Scientist: The site on this Pseudomonas HEAT repeat domain-containing protein mixes greasy helical surfaces with charged side chains. How does a minibinder cover the first without stranding the second away from water?

The target is: MESKSDAHVVAALISIGLNEKDSQWAEKACLLLLESERKSIVTAALEALVQLARDHGKLDRNRVMPVLNSVKRRFPSLTSTVAATLDEMAMAA

The 93-residue starting binder is: SRKIRRQIREAVRELLKYHRLANENMRIAEKLMADIQAAKAAPDAGSPEGKAKIDMLEDQLAAAVALQLGYYRKMRRLVRRLLRLFRELRRAQ

The two are predicted to dock like this:
Amino acid sequence: MESKSDAHVVAALISIGLNEKDSQWAEKACLLLLESERKSIVTAALEALVQLARDHGKLDRNRVMPVLNSVKRRFPSLTSTVAATLDEMAMAA
Amino acid sequence: SRKIRRQIREAVRELLKYHRLANENMRIAEKLMADIQAAKAAPDAGSPEGKAKIDMLEDQLAAAVALQLGYYRKMRRLVRRLLRLFRELRRAQ
């Protein structure tokens, strides 16, 4: 009985931590990488941001949107990639 | 039911392993973010040496973000497996 209860508690605690704490750190890292002067890093950060939206569903739109608009201005060739990122964020919300 | 309980214990062990790995990687990513911000604020940030340092740190952070998302995905799969195993155990009792 105690081992079954312990396993439920452990799974619940880890699931809660996965959904709240860890997504905030990954979002911050992605936003910092999106400010890179290197197109390859910005592209990788957009891909990571899409994956984060799919996996966790909850991104801070007020924090993310200004950075994505800056990416479009600095790298016009990434405009369609940014649009795809915004679509994924909207679908996850 | 003995087989189901063994599978639960194994899944919990794996979940705790990935939780520890994810926490260790998060600390690395936190330091990388701080180091990037400091390197960008340094007087030599615009020099070739400063730019190379920022490039190296950004590469490392991008790798850490990708690794973190992989750990989250593995942990999420294990949580779903545990929920299934708990239902199977309850049915077997």

Colleague: We can compare variants, each against the working design, meaning the best so far. All structures and binding effects here are computed, with no experimental measurement behind them.

Scientist: Suppose I say that the binder swaps Leu15His, Asp55Glu and Val65Leu together impair recognition. True?

Colleague: Not true; predicted recognition stays about steady, so the start remains the working design. The pose shifts, and binder position 15, on the first helix, trades target Ile14 for Leu13. On the second helix, Leu65 fits more closely against target Ala29, Cys30 and Ala48, while Glu55 loses the salt bridge to target Arg38. Gains and losses may cancel.

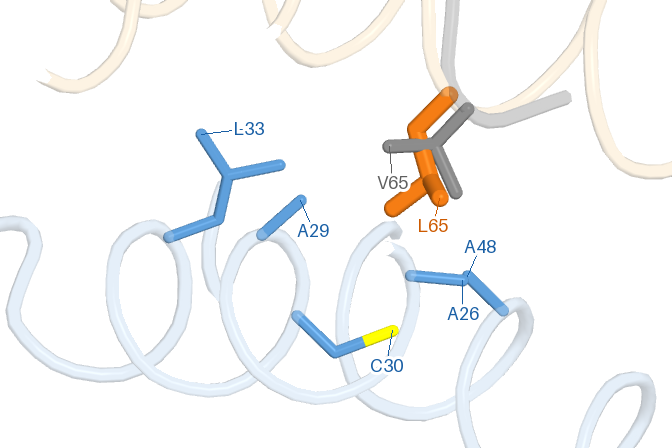
Val65Leu, with the old side chain gray, the new one orange, and target Ala26, Ala29, Cys30, Leu33 and Ala48 blue. In every panel, a dashed line is a polar contact in that particular model; the discussion ignores those that don't recur across predictions.

Scientist: Do Leu69Glu, Tyr72Met and Phe86Leu weaken binding?

Colleague: Yes, greatly, in the prediction. Binder Glu69 brings a charge against target Ala48, Met72 lacks tyrosine's hydrogen bond to target Asp22, and Leu86 gives up phenylalanine's contact with target Ala7 and His8. The pose also moves, and no single swap can be blamed.

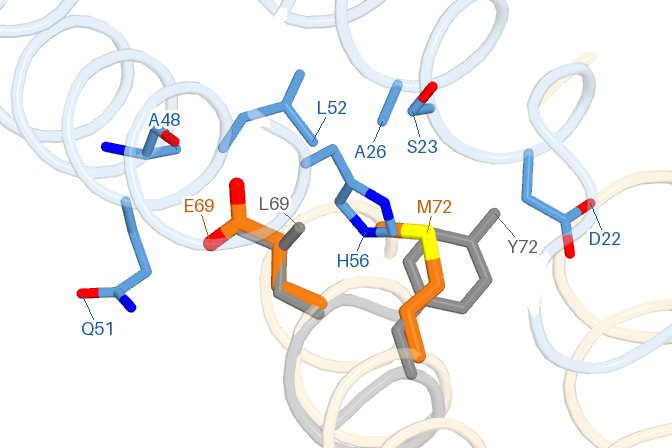
Tyr72Met and Leu69Glu near target Asp22, Ala48, Gln51 and His56.

Scientist: Tighter or looser after Asp59Gln?

Colleague: Looser, as modelled. Binder Asp59 forms a salt bridge with target Arg38, whereas neutral glutamine only grazes target Ile41. Binder Asp55 also loses its backbone hydrogen bond to that arginine. The charge at 59 probably helps secure this end of the second helix.

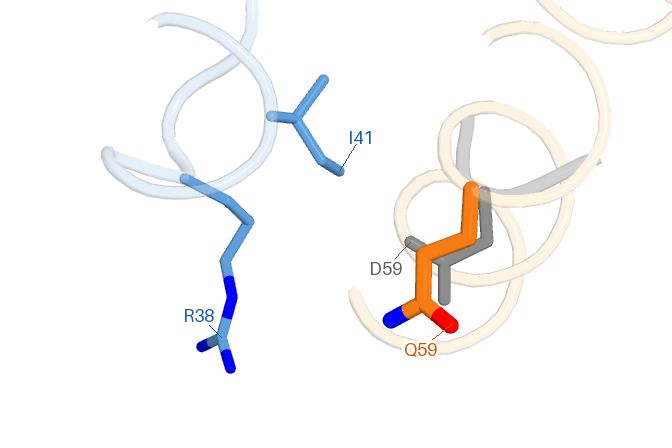
Asp59Gln beside target Arg38 and Ile41.

Scientist: Would Met75Lys be preferred over the working design?

Colleague: Yes, it is predicted to bind far better, and it becomes the working design. Methionine rests against target Leu18. Lysine instead forms a salt bridge with target Asp22, hydrogen-bonds to the backbone of target Ile16 and lies against target Gly17. The pose shifts, with binder Gln68 replacing Tyr72 as a hydrogen-bond partner of target Asp22. An amine on a long tether seems well suited to an acid and a backbone oxygen lying close together.

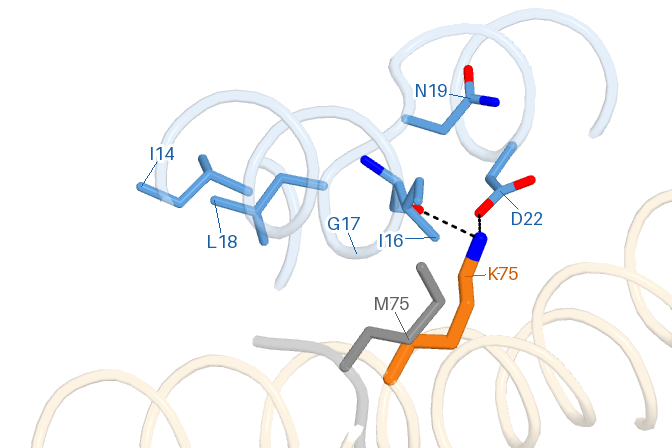
Met75Lys with target Ile16, Gly17, Leu18 and Asp22.

Scientist: How do you rate Tyr72Met by itself?

Colleague: Most likely beneficial, by the prediction, and it is carried forward. Methionine keeps tyrosine's contact with target Asp22 and His56, leaves target Leu18 and Asp55, and reaches target Ser23. Binder Arg76 gains a hydrogen bond to target His56, although binder Arg73 loses its salt bridge. With Lys75 present, tyrosine's hydrogen bond is already gone, so a flexible chain may fit at little cost. The same swap appears in the losing second round, but with other swaps and without Lys75.

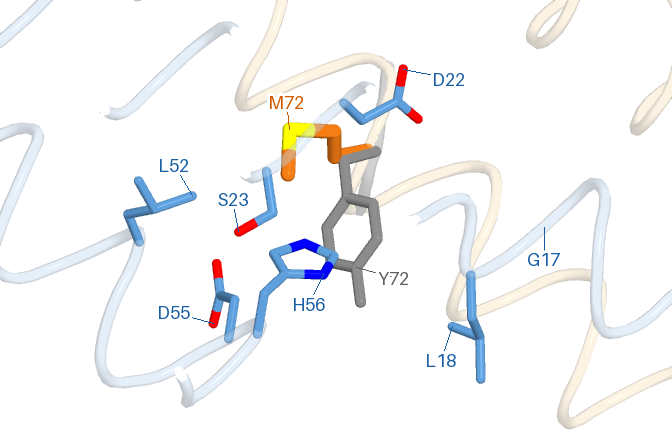
Tyr72Met among target Leu18, Asp22, Ser23, Asp55 and His56.

Scientist: Explain briefly how Val12Lys, His19Asn and Glu30Asp change binding.

Colleague: They leave predicted binding about as it is and are not kept. Binder positions 12 and 19 still touch target Leu13 and Ile16, respectively. Asp30 adds a hydrogen bond to target Trp25, while binder Gln68 loses its bond to target Asp22, perhaps an even trade.

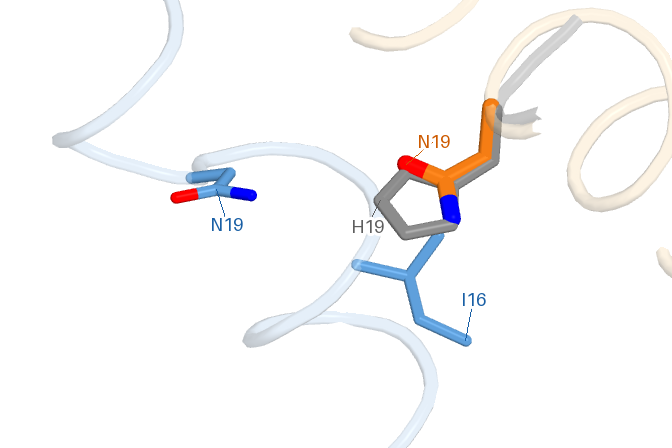
His19Asn next to target Ile16 and Asn19.

Scientist: Leu69Trp would impair recognition. True?

Colleague: True, recognition is predicted to suffer. Binder Leu69 nestles against target Ala48, Gln51 and Leu52. Tryptophan gains a hydrogen bond to target Asp55 but leaves target Ala48, and binder Arg76 loses its bond to target His56. The large ring probably fits this spot less well.

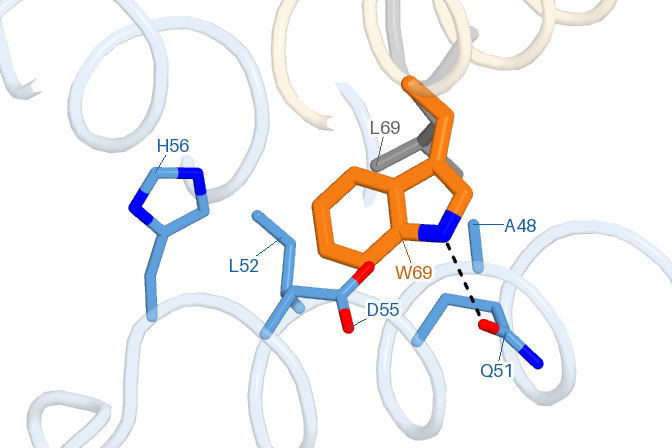
Leu69Trp with target Ala48, Gln51, Leu52, Asp55 and His56.

Scientist: Does combining Ala29Leu, Asp59Glu and Leu69Ala weaken binding?

Colleague: Yes, it is expected to. Binder position 29 still meets target Trp25, and Glu59 keeps the salt bridge to target Arg38, though binder Glu58 loses its own. Ala69 gives up leucine's packing around target Ala48 and Leu52. That is a plausible cause, but this round doesn't isolate it.

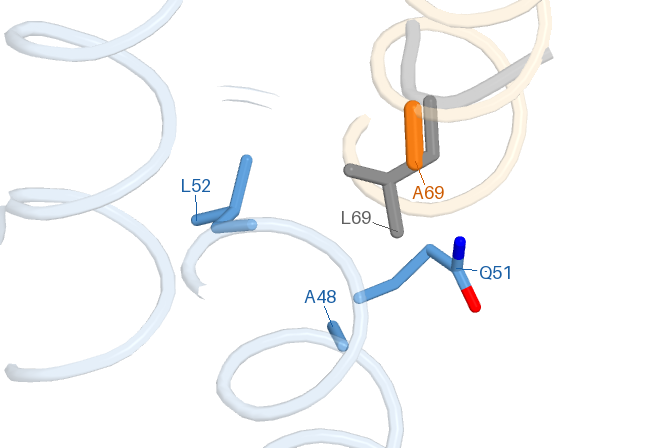
Leu69Ala opposite target Ala48, Gln51 and Leu52.

Scientist: Tighter or looser with Gln37Leu, Lys40Ile and Lys75Thr?

Colleague: Looser, the prediction says. Binder Leu37 settles closer to target Leu32, and position 40 loses only faint contacts. Thr75 has no stable partner, so lysine's links to target Ile16, Gly17 and Asp22 vanish. A short, uncharged side chain there is the likeliest culprit.

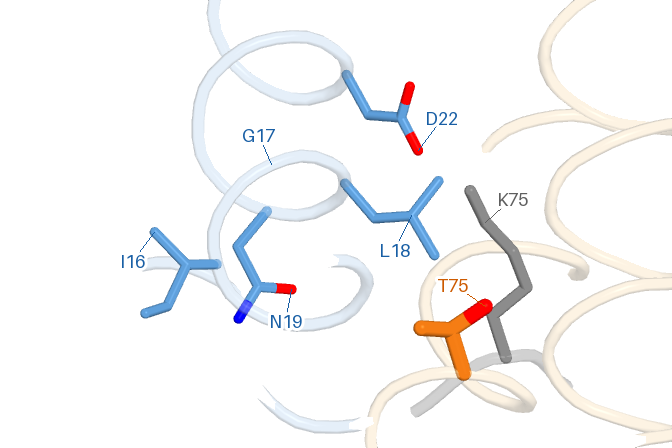
Lys75Thr near target Ile16, Gly17 and Asp22.

Scientist: Would Gln37Lys be preferred for engaging the target?

Colleague: No; neither version is predicted to bind better, so glutamine stays. Lysine leans on target Leu32, which glutamine only brushes, but the added contact seems to matter little.

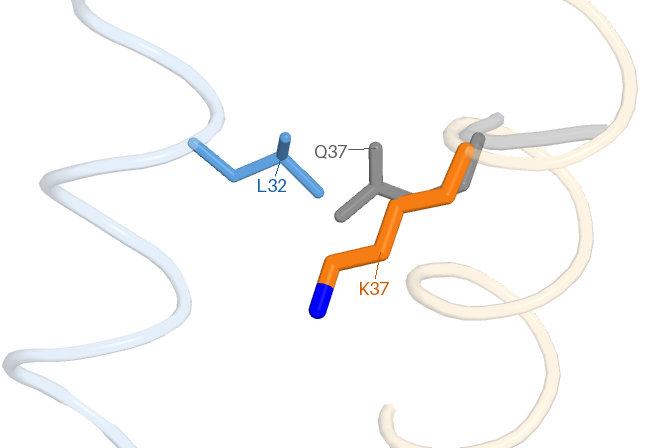
Gln37Lys beside target Leu32.

Scientist: Rate Gln37Met, Asp55Lys and Arg73Lys together.

Colleague: Most likely neutral, as computed. Binder positions 37 and 73 hardly engage the target before or after. Lys55 loses the salt bridge to target Arg38 but retains the packing and backbone hydrogen bond, which may explain why reversing the charge is tolerated.

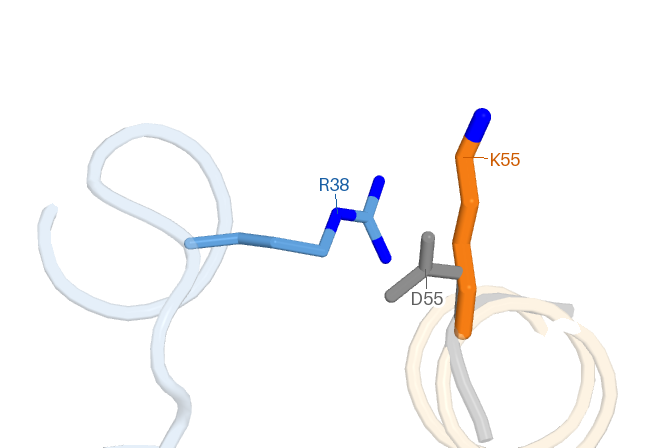
Binder Asp55Lys beside target Arg38.

Scientist: What do Leu15His, Leu61Tyr and Arg73Lys do to binding?

Colleague: They erode predicted binding severely. Binder His15 loses leucine's hold on target Leu13 and Ile16, Tyr61 keeps target Leu33 but loses Ala29, and position 73 stays marginal. The pose shifts, and binder Met33 and Ile36 shed contacts. Tyrosine's bulk may contribute, as may His15, although the first round tolerates that swap in another setting.

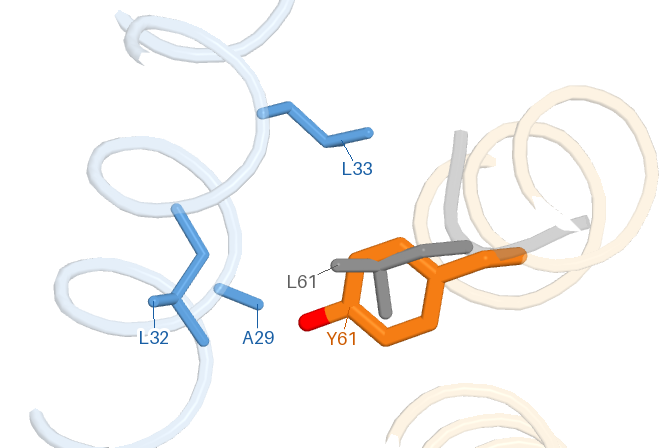
Leu61Tyr with target Ala29, Leu32 and Leu33.

Scientist: Glu58Phe, Ala62Val and Gln68Met would impair recognition. True?

Colleague: Not true; modelled recognition holds about steady, and the working design stands. Binder Phe58 and Val62 add greasy contact around target Leu33 and Ile41. In exchange, binder Glu58's polar links to target Ser36 and Arg38 disappear, as does Gln68's hydrogen bond to target Asp22. The packing may offset those losses.

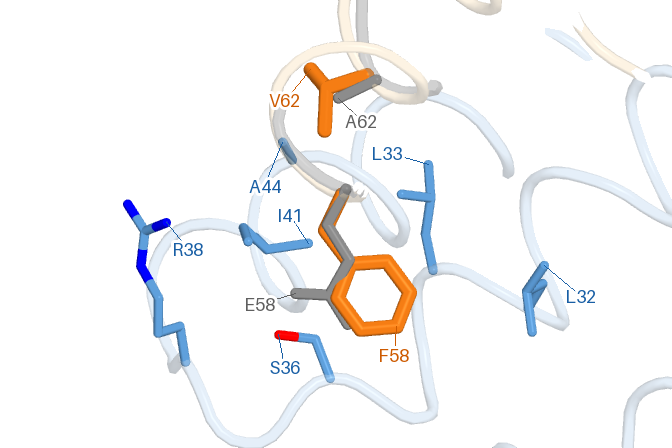
Glu58Phe and Ala62Val among target Leu32, Leu33, Ser36, Arg38 and Ile41.

Scientist: Do Leu15Arg, Met26Leu and Glu30Trp weaken binding?

Colleague: Yes, the predicted loss is large. Binder Arg15 merely skims target Leu13 and Ile16, where leucine sits snugly, and binder Lys75 loses its bond to the target backbone. Leu26 keeps contact with target Lys21 and Trp25, while position 30 gains very little. I suspect the charge on a greasy patch, though the swaps aren't separated.

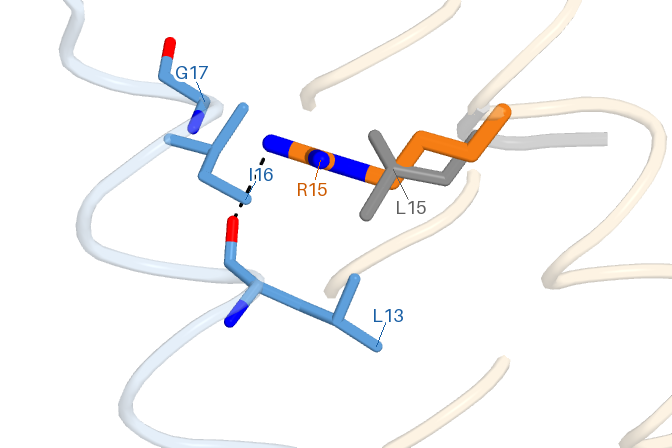
Leu15Arg near target Leu13, Ile16 and Gly17.

Scientist: Tighter or looser after Arg76Tyr?

Colleague: Neither, really, in the prediction, so arginine stays. Tyrosine still touches target Leu18 but drops the salt bridge to target Asp55 and the hydrogen bond to target His56. Binder Arg73 takes over the salt bridge, possibly compensating.

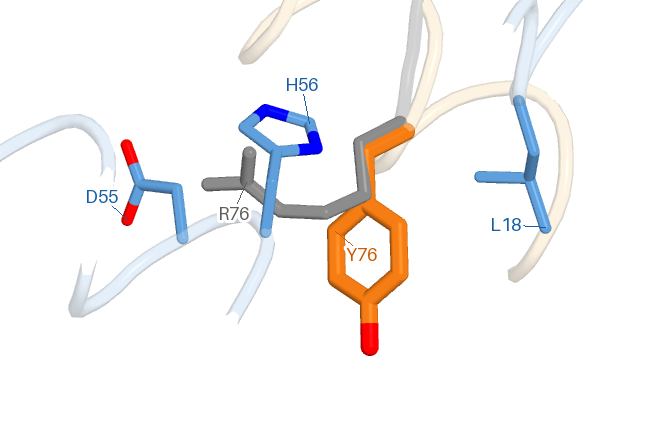
Arg76Tyr with target Leu18, Asp55 and His56.

Scientist: Would a variant with Ala29Gly, Lys51Arg and Leu61Val be preferred?

Colleague: Yes, it is predicted to bind better and becomes the working design. Binder Gly29 eases off target Trp25, Val61 keeps target Leu33 while releasing Ala29, and position 51 still only grazes target Glu37. Those contacts alone don't explain the gain. Elsewhere, binder Glu30 now meets target Trp25 and forms a salt bridge with target Lys28, and binder Leu16 reaches target Ile16. Smaller side chains may let the first helix settle, but no swap can take sole credit.

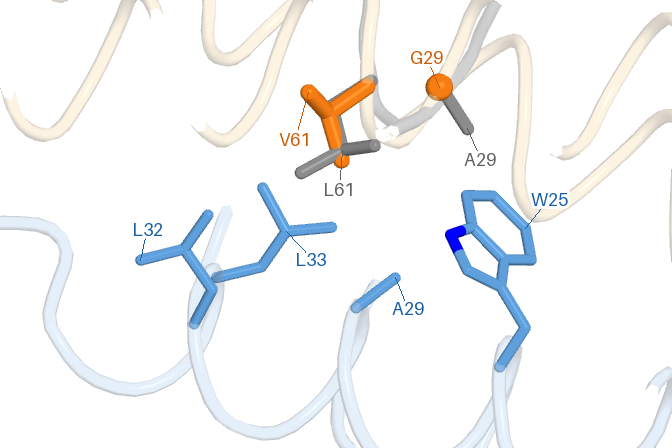
Leu61Val and Ala29Gly with target Trp25, Ala29, Leu32 and Leu33.

Scientist: Which design is best overall?

Colleague: That one, which is predicted to bind far better than the start. It carries Ala29Gly, Lys51Arg, Leu61Val, Tyr72Met and Met75Lys.

Its sequence is: SRKIRRQIREAVRELLKYHRLANENMRIGEKLMADIQAAKAAPDAGSPEGRAKIDMLEDQVAAAVALQLGYMRKKRRLVRRLLRLFRELRRAQ

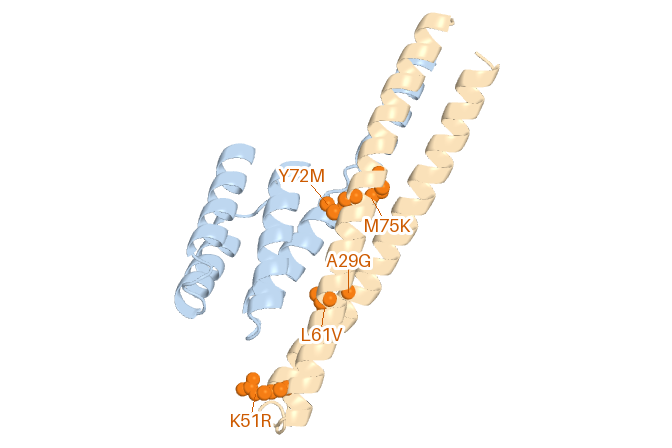
The final complex, with the target pale blue, the binder pale orange and side chains that differ from the start as orange spheres.

Scientist: So what does this target want from a binder?

Colleague: The predictions most clearly favor lysine at binder position 75, reaching target Asp22 and the nearby backbone. Single swaps also support methionine at 72, leucine at 69, and aspartate at 59 facing target Arg38. Less certainly, since they come from combined swaps, the results favor leucine at binder position 15 against target Leu13 and Ile16, and modest side chains at binder positions 29 and 61.

On the binder, the predictions argue against removing the charge at 59 or putting tryptophan at 69, and more tentatively against alanine or glutamate at 69, threonine at 75, tyrosine at 61 and arginine at 15. Binder positions 37, 55, 58 and 76 look more forgiving, so the care is best spent on matching the key charges and sizing the greasy side chains to fit.